Interviewer: The target is a bacterial OmpA-like domain-containing protein: MGVIRQISQVLQQESGMNLKIVGHTDADGSDENNLALSQKRAEAVKNALVSVYGIDANRLRAEGKGETEPVADNTTTDGKAQNRRVEFIKI

The starting binder is a nanobody: EVQLVESGGGLVQPGGSLRLSCVGSGRNFSDLLFGWYRQAPGQEPEFLARITTSGKTYYADSVKGRFTISRDLAKSTVYLQMDYLKPEDTAVYYCNALSLRRLSPAWGQGTQVTVSS

Structure prediction before any mutation:
């Protein structure tokens, strides 16, 4: 079972929960391109939750952070893979 | 990363009870949402029960009143008490851990439950 389906179940069970969906990239590429990419990835996740699982769009905010919030070393292959991520934050 | 190991499955007669355990290893056990799912061959996985970080519980209608999820944070363990078992409860049972701030959920390897006379 995929993570988006599991998040949808949590949202359906916790009817008062609202989430911010935050996309991130590694440091490869331009800041502008990474911001746009991360925003599109976050929006794709929101759209799936809304269109496939029926979550009220007003409960979800999609935001891209590009490369600005790394969690690992952007100079290694493994670190870059960890930075290419989507997070869910309660709001 | 958290790792999960289920145990407690087996063969039981209709009307019987079993208690499944899911032992977790890794950091931040108390920050995870835990769930139980089951899957029969050729079927999609079925959600059964969830316990949130605050201890709030949720159940699928198919098991409500018969199954109880609980946890013991000191032992890093999640339980599924299953009562009044029916042949249609026969499946592999999986525990699952989900972090809202993590990239992906963790799954156990599963434990077989067979309800048959």
């Amino acid at each position: 079972m995929g993570v988006i389906r599991q998040i949808s179940q949590v949202l359906q069970q916790e009817s008062g929960m609202n989430l911010k969906i935050v996309g991130h990239t590694d440091a490869d590429g331009s800041d502008e391109n990474n911001l746009a990419l991360s925003q599109k990835r976050a929006e794709a996740v929101k759209n799936a939750l809304v269109s496939v699982y029926g979550i009220d769009a007003n409960r979800l905010r999609a935001e891209g952070k590009g490369e600005t919030e790394p969690v690992a070393d952007n100079t290694t292959t493994d670190g870059k893979a960890q930075n290419r991520r989507v997070e869910f934050i309660k709001i | 990363e958290v790792q999960l190991v289920e145990s407690g499955g087996g063969l039981v007669q209709p009307g019987g009870s079993l208690r499944l355990s899911c032992v977790g290893s890794g950091r931040n056990f108390s920050d995870l949402l835990f769930g139980w799912y089951r899957q029969a061959p050729g079927q999609e996985p079925e959600f059964l029960a969830r316990i949130t970080t605050s201890g709030k519980t949720y159940y699928a209608d198919s098991v409500k009143g018969r199954f109880t999820i609980s946890r013991d944070l000191a032992k890093s363990t999640v339980y599924l008490q299953m009562d009044y078992l029916k042949p249609e409860d026969t499946a592999v049972y999986y525990c699952n851990a989900l972090s809202l701030r993590r990239l992906s959920p963790a799954w156990g390897q599963g434990t077989q439950v067979t309800v048959s006379s």

Where do they meet?

Designer: Numbering each chain sequentially, the binder covers the target's first helix, around Q6, I7, V10 and Q13, the adjoining loop at E14, and a strand containing F88. All three CDRs take part, as does framework Y37. Every structure and binding effect here is a computed prediction, not a measurement.

Interviewer: The first design combines K56R and P105L. K56 in CDR2 forms a salt bridge with target E14, and P105 in CDR3 rests against target V3 and Q6. What happens?

Designer: Predicted binding is improved, making this the incumbent, the best design so far. Both new residues keep those partners. Binder Y37 gains a hydrogen bond to target Q6, and binder L100 gains target I7 while losing K90. Neither mutation can be credited separately.

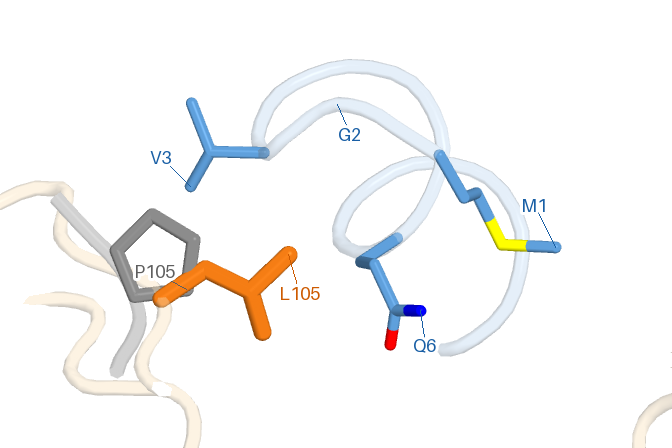
P105L beside target M1, G2, V3 and Q6, with the old side chain gray, the new one orange and target residues blue. Dashes in these pictures mark polar contacts in a single prediction; the text goes by what most predictions agree on, which may be fewer bonds.

Interviewer: What about R50L, N96Y, R101F and L105G? R50 hydrogen-bonds to target Q6 and Q13 and touches V10. Binder N96 bonds to target Q6, R101 grazes the target strand, and L105 meets target V3 and Q6.

Designer: That is a large predicted loss, with no reliable binding pose. Removing polar partners for the target's glutamines may contribute.

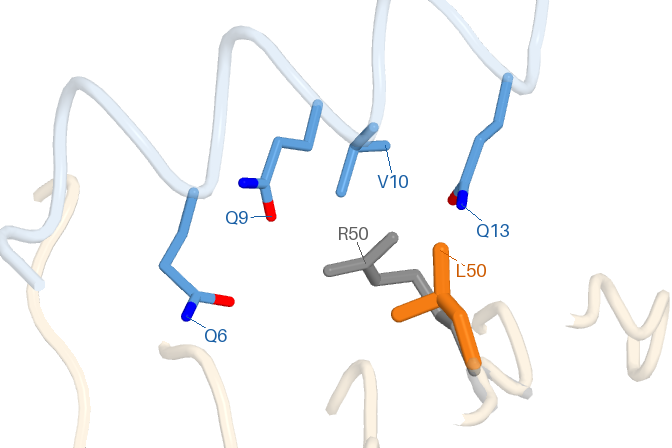
R50L overlaid on the incumbent's pose, with target Q6, Q9, V10 and Q13.

Interviewer: And R101P alone? This CDR3 arginine only brushes target V86, E87 and F88.

Designer: It is predicted to bind far more weakly, and its placement becomes uncertain. Proline restricts the backbone and lacks an amide hydrogen, so it may disrupt the neighboring backbone pairing between binder L100 and target F88.

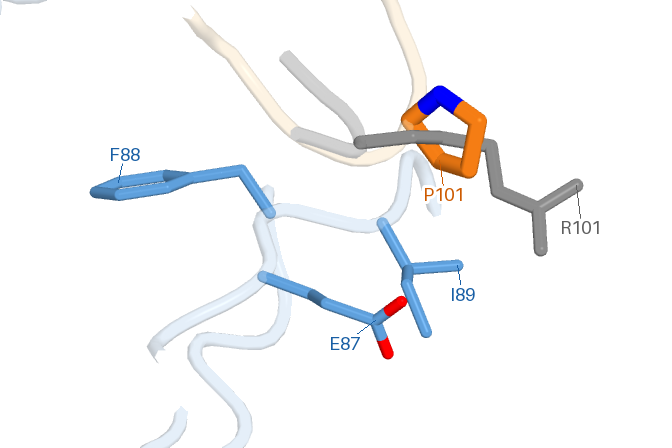
R101P overlaid on the incumbent's pose, with target E87, F88 and I89.

Interviewer: In CDR2, Y58 lies against target Q13 and E14 and hydrogen-bonds to E14. How does Y58L fare?

Designer: It is expected to reduce affinity sharply, and no dependable complex emerges. Leucine has neither the flat ring nor the hydroxyl, and this polar edge probably favors that combination.

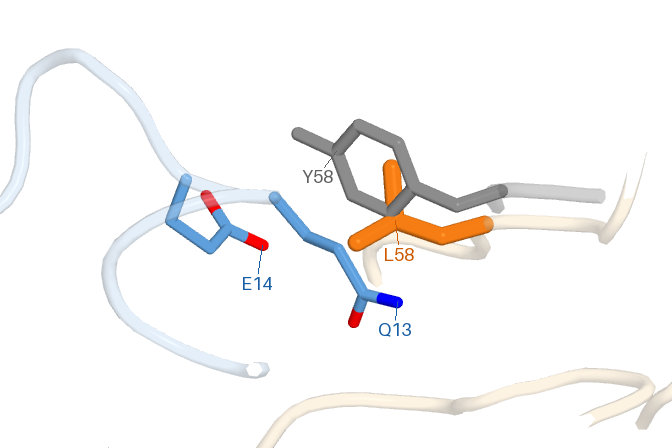
Y58L with target Q13 and E14.

Interviewer: Next come R50F, L98V, L100R and S104T. R50 bonds to the helix glutamines, while in CDR3, L98 touches target Q6 and I7, L100 meets target I7 and F88, and S104 skims target V3.

Designer: Predicted binding is greatly reduced, without a trustworthy pose. Placing a charge against I7 and F88 is one plausible cause among several.

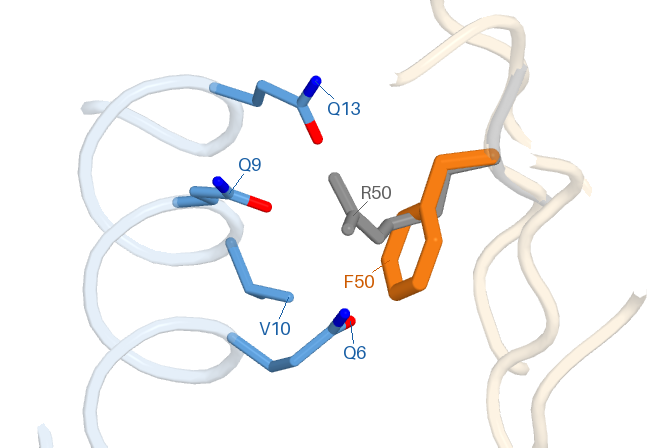
R50F overlaid on the incumbent's pose, with target Q6, Q9, V10 and Q13.

Interviewer: CDR3's L103 nestles among target V3, I4, V86 and F88. What does L103F do?

Designer: It is predicted to strengthen binding greatly, and becomes the incumbent. Phenylalanine keeps those contacts and also reaches target I7, so the larger ring probably fills the hydrophobic groove between helix and strand better. Elsewhere, binder L105 picks up target G2 and binder Y37 leaves M1.

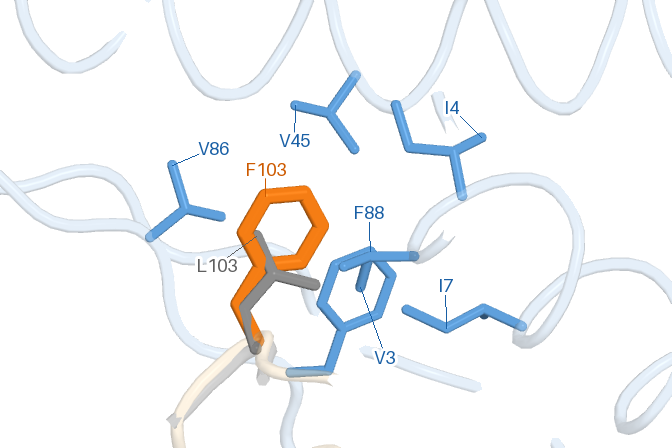
L103F among target V3, I4, I7, V45, V86 and F88.

Interviewer: What about L98D, where the leucine sits against target Q6 and I7?

Designer: The predicted loss is large, and the binder has no settled position. Aspartate would be costly to bury beside isoleucine, which suggests this spot needs a nonpolar side chain.

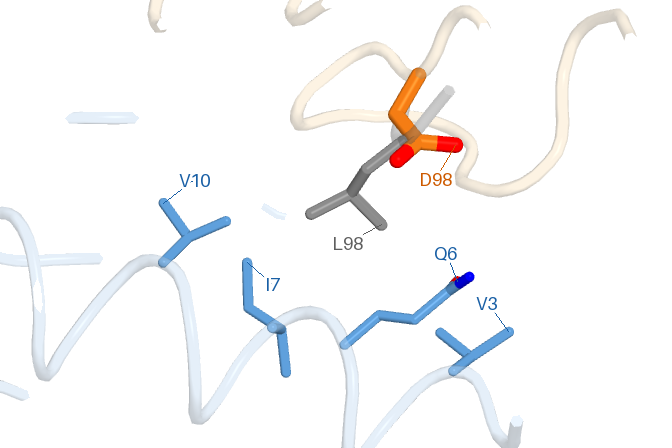
L98D with target V3, Q6, I7 and V10.

Interviewer: Suppose that leucine changes through L98Q, together with L100W? L100 touches target I7 and pairs with F88's backbone.

Designer: The pair is expected to reduce affinity severely, leaving no credible pose. Glutamine may be too polar, tryptophan too bulky, or both.

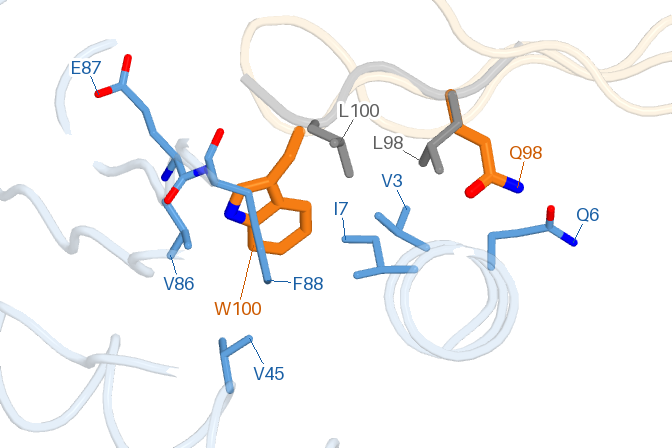
L100W and L98Q overlaid on the incumbent's pose, with target V3, Q6, I7, V45, V86, E87 and F88.

Interviewer: Take Y58W, L100N, F103N and S104V. Y58 contacts target Q13 and E14, L100 and F103 line the groove, and S104 grazes target V3.

Designer: This design is predicted to bind much more weakly, with an unresolved interface. The asparagines put polar groups against hydrophobic surface, a likely but untested explanation.

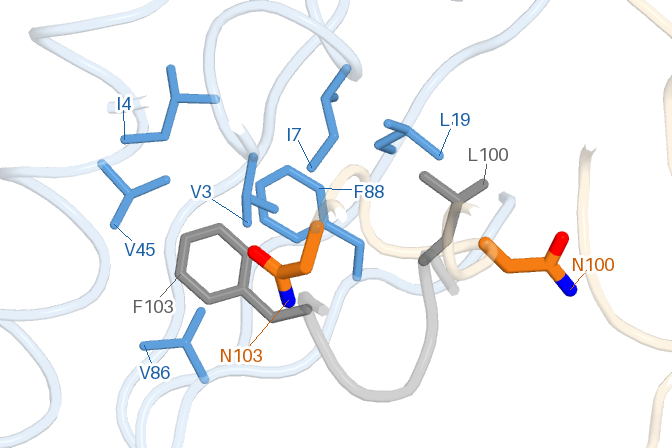
F103N and L100N overlaid on the incumbent's pose, with target V3, I4, I7, L19, V45, V86 and F88.

Interviewer: And R50Y, Y58R, L100I and S104T? R50 now bonds to target Q6, Q9 and Q13. Y58 meets target Q13 and E14, L100 meets I7 and F88, and S104 skims V3.

Designer: Predicted binding is heavily reduced, and the docking is unreliable. Both CDR2 replacements can still form hydrogen bonds, but perhaps not with suitable geometry. The CDR3 mutations could also contribute.

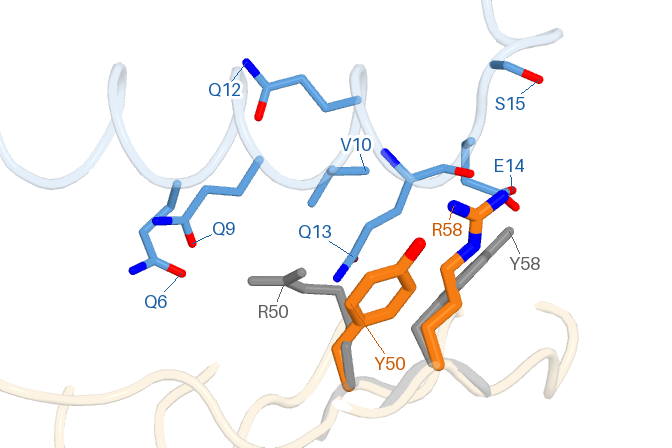
R50Y and Y58R overlaid on the incumbent's pose, with target Q6, Q9, V10 and Q12 through S15.

Interviewer: L33 in CDR1 leans on target V10. What follows from L33V?

Designer: It is predicted to weaken binding. Valine only just reaches V10, probably because it is shorter. Binder N96 also loses its hydrogen bond to target Q6, and binder L105 its contact with G2.

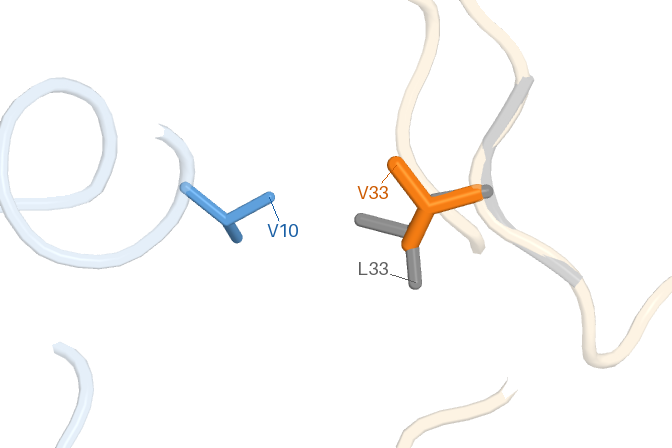
L33V with target V10.

Interviewer: Now consider Y58R, L98A, L100N and L105G. Y58 sits at target Q13 and E14, and the leucines line the helix from G2 to I7.

Designer: They bring a steep predicted loss and no convincing pose. Much nonpolar surface disappears, which may matter, though the tyrosine is gone too.

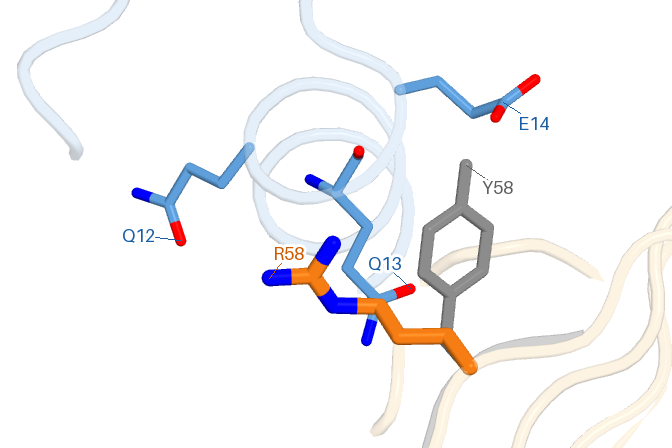
Y58R overlaid on the incumbent's pose, with target Q12, Q13 and E14.

Interviewer: How about R56K, Y58K, L98I and R101K? R56 and Y58 engage target E14, L98 touches target Q6 and I7, and R101 brushes the strand.

Designer: These are expected to reduce affinity greatly, with no well-defined complex. Y58K is the least conservative, and replacing that tyrosine alone already carries a large predicted cost, so it is a reasonable suspect.

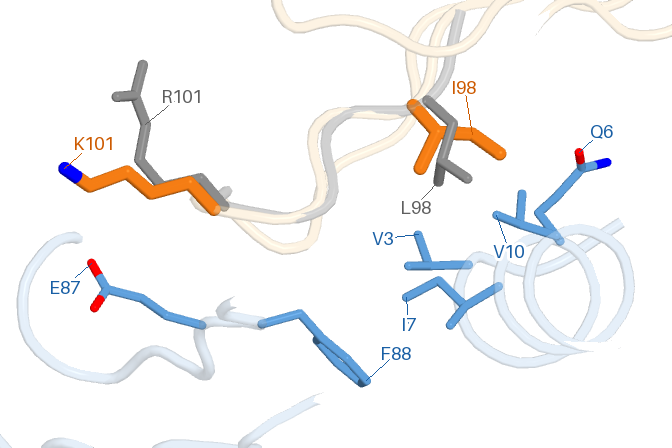
L98I and R101K with target V3, Q6, I7, V10, E87 and F88.

Interviewer: Another design has L33I, F34L, T52L and L105A. L33 touches target V10, F34 has no consistent target contact, T52 in CDR2 meets target E14, and L105 covers target G2, V3 and Q6.

Designer: Together they are expected to enhance affinity, giving a new incumbent. I33 and L52 keep their partners, L34 stays out of contact, and A105 only grazes V3 and Q6. Binder Y37 regains target M1 and binder L100 leans on F88 again, while Y37 and R50 lose their bonds to target Q6. These shifts don't clearly explain the gain or single out a mutation.

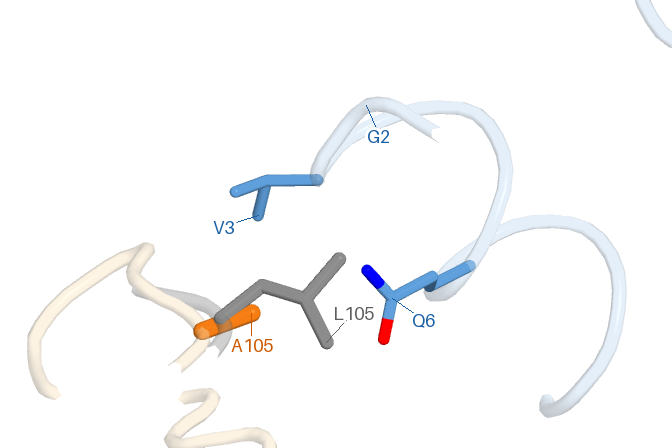
L105A with target G2, V3 and Q6.

Interviewer: What of N96D and R102I in CDR3? N96 hydrogen-bonds to target Q6, and R102 skims target V86.

Designer: Predicted binding is much reduced. I102 still skims V86, but D96 loses the hydrogen bond and hardly meets Q6. Trading an amide for a negative charge may be responsible, although R102I cannot be excluded.

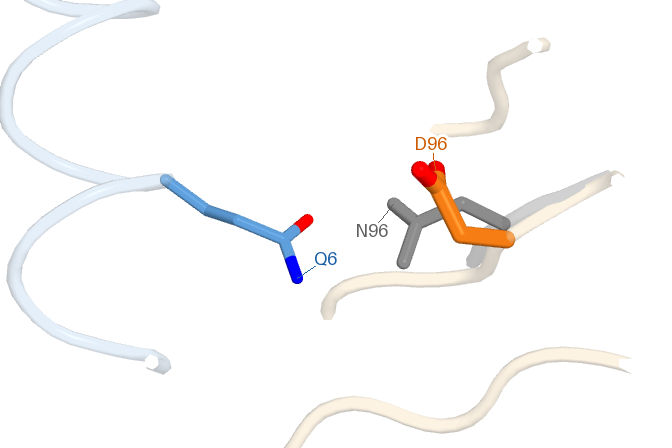
N96D with target Q6.

Interviewer: Then there are R50T, Y58L, F103V and S104W. R50 bonds to target Q9 and Q13, Y58 to Q13 and E14. F103 fills the groove, now reaching target V45, and S104 brushes target V3.

Designer: The combination is predicted to weaken binding drastically, leaving the pose in doubt. It repeats Y58L, and valine probably underfills the groove.

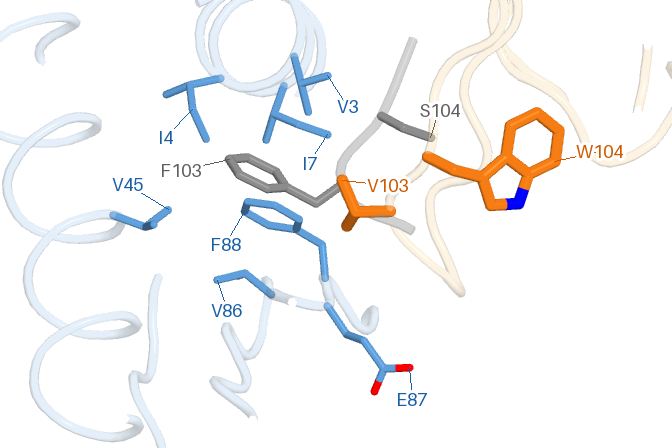
F103V and S104W with target V3, I4, I7, V45, V86, E87 and F88.

Interviewer: And R56G, at the arginine that forms a salt bridge with target E14?

Designer: Predicted binding is essentially unchanged, so the incumbent stays. Glycine makes no lasting target contact. The bridge apparently adds little, perhaps because water competes for both charges.

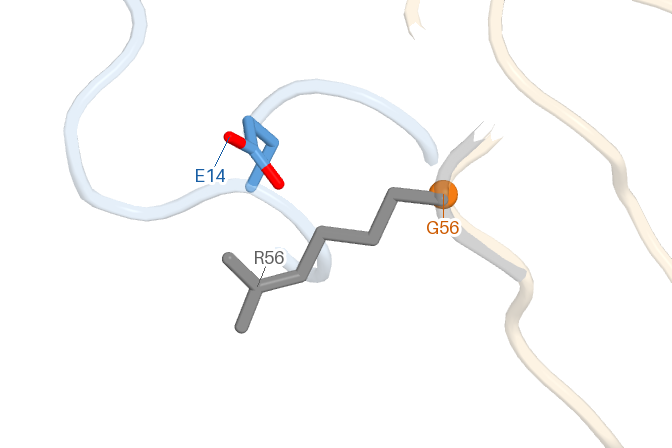
R56G with target E14.

Interviewer: Which design is best overall?

Designer: The one carrying L33I, F34L, T52L, K56R, L103F and P105A relative to the start. It is predicted to bind far more tightly, with a confidently modelled interface: EVQLVESGGGLVQPGGSLRLSCVGSGRNFSDLILGWYRQAPGQEPEFLARILTSGRTYYADSVKGRFTISRDLAKSTVYLQMDYLKPEDTAVYYCNALSLRRFSAAWGQGTQVTVSS

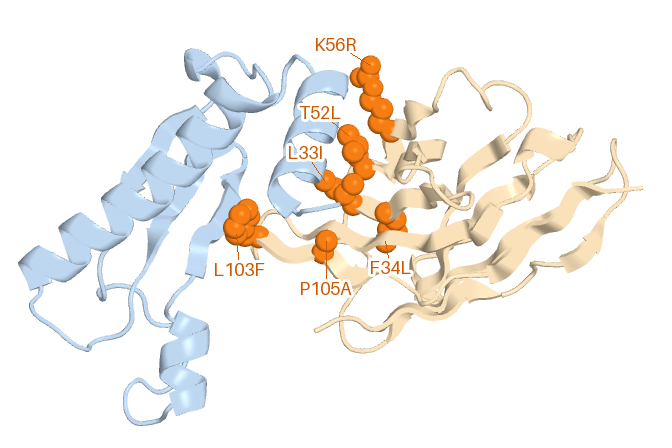
The final complex, with the target pale blue, the binder pale orange and side chains that differ from the start as orange spheres.

Interviewer: So what does this target want from a binder?

Designer: The predictions favor hydrophobic CDR3 side chains along its helix and strand: phenylalanine at binder 103, against target V3, I4, I7, V45, V86 and F88, with leucines at 98 and 100. Binder 100 and 101 pair with target F88's backbone, so avoid proline at 101, and also avoid aspartate at 98. Leucine or isoleucine at binder 33 reaches target V10, where valine falls short.

Along the polar edge, they favor binder Y58 against target Q13 and E14. R50 and N96 are worth keeping as partners for the helix glutamines, though their evidence, like L100's, comes from combined mutations. The salt bridge at binder 56 looks dispensable, and 105 can be as small as alanine.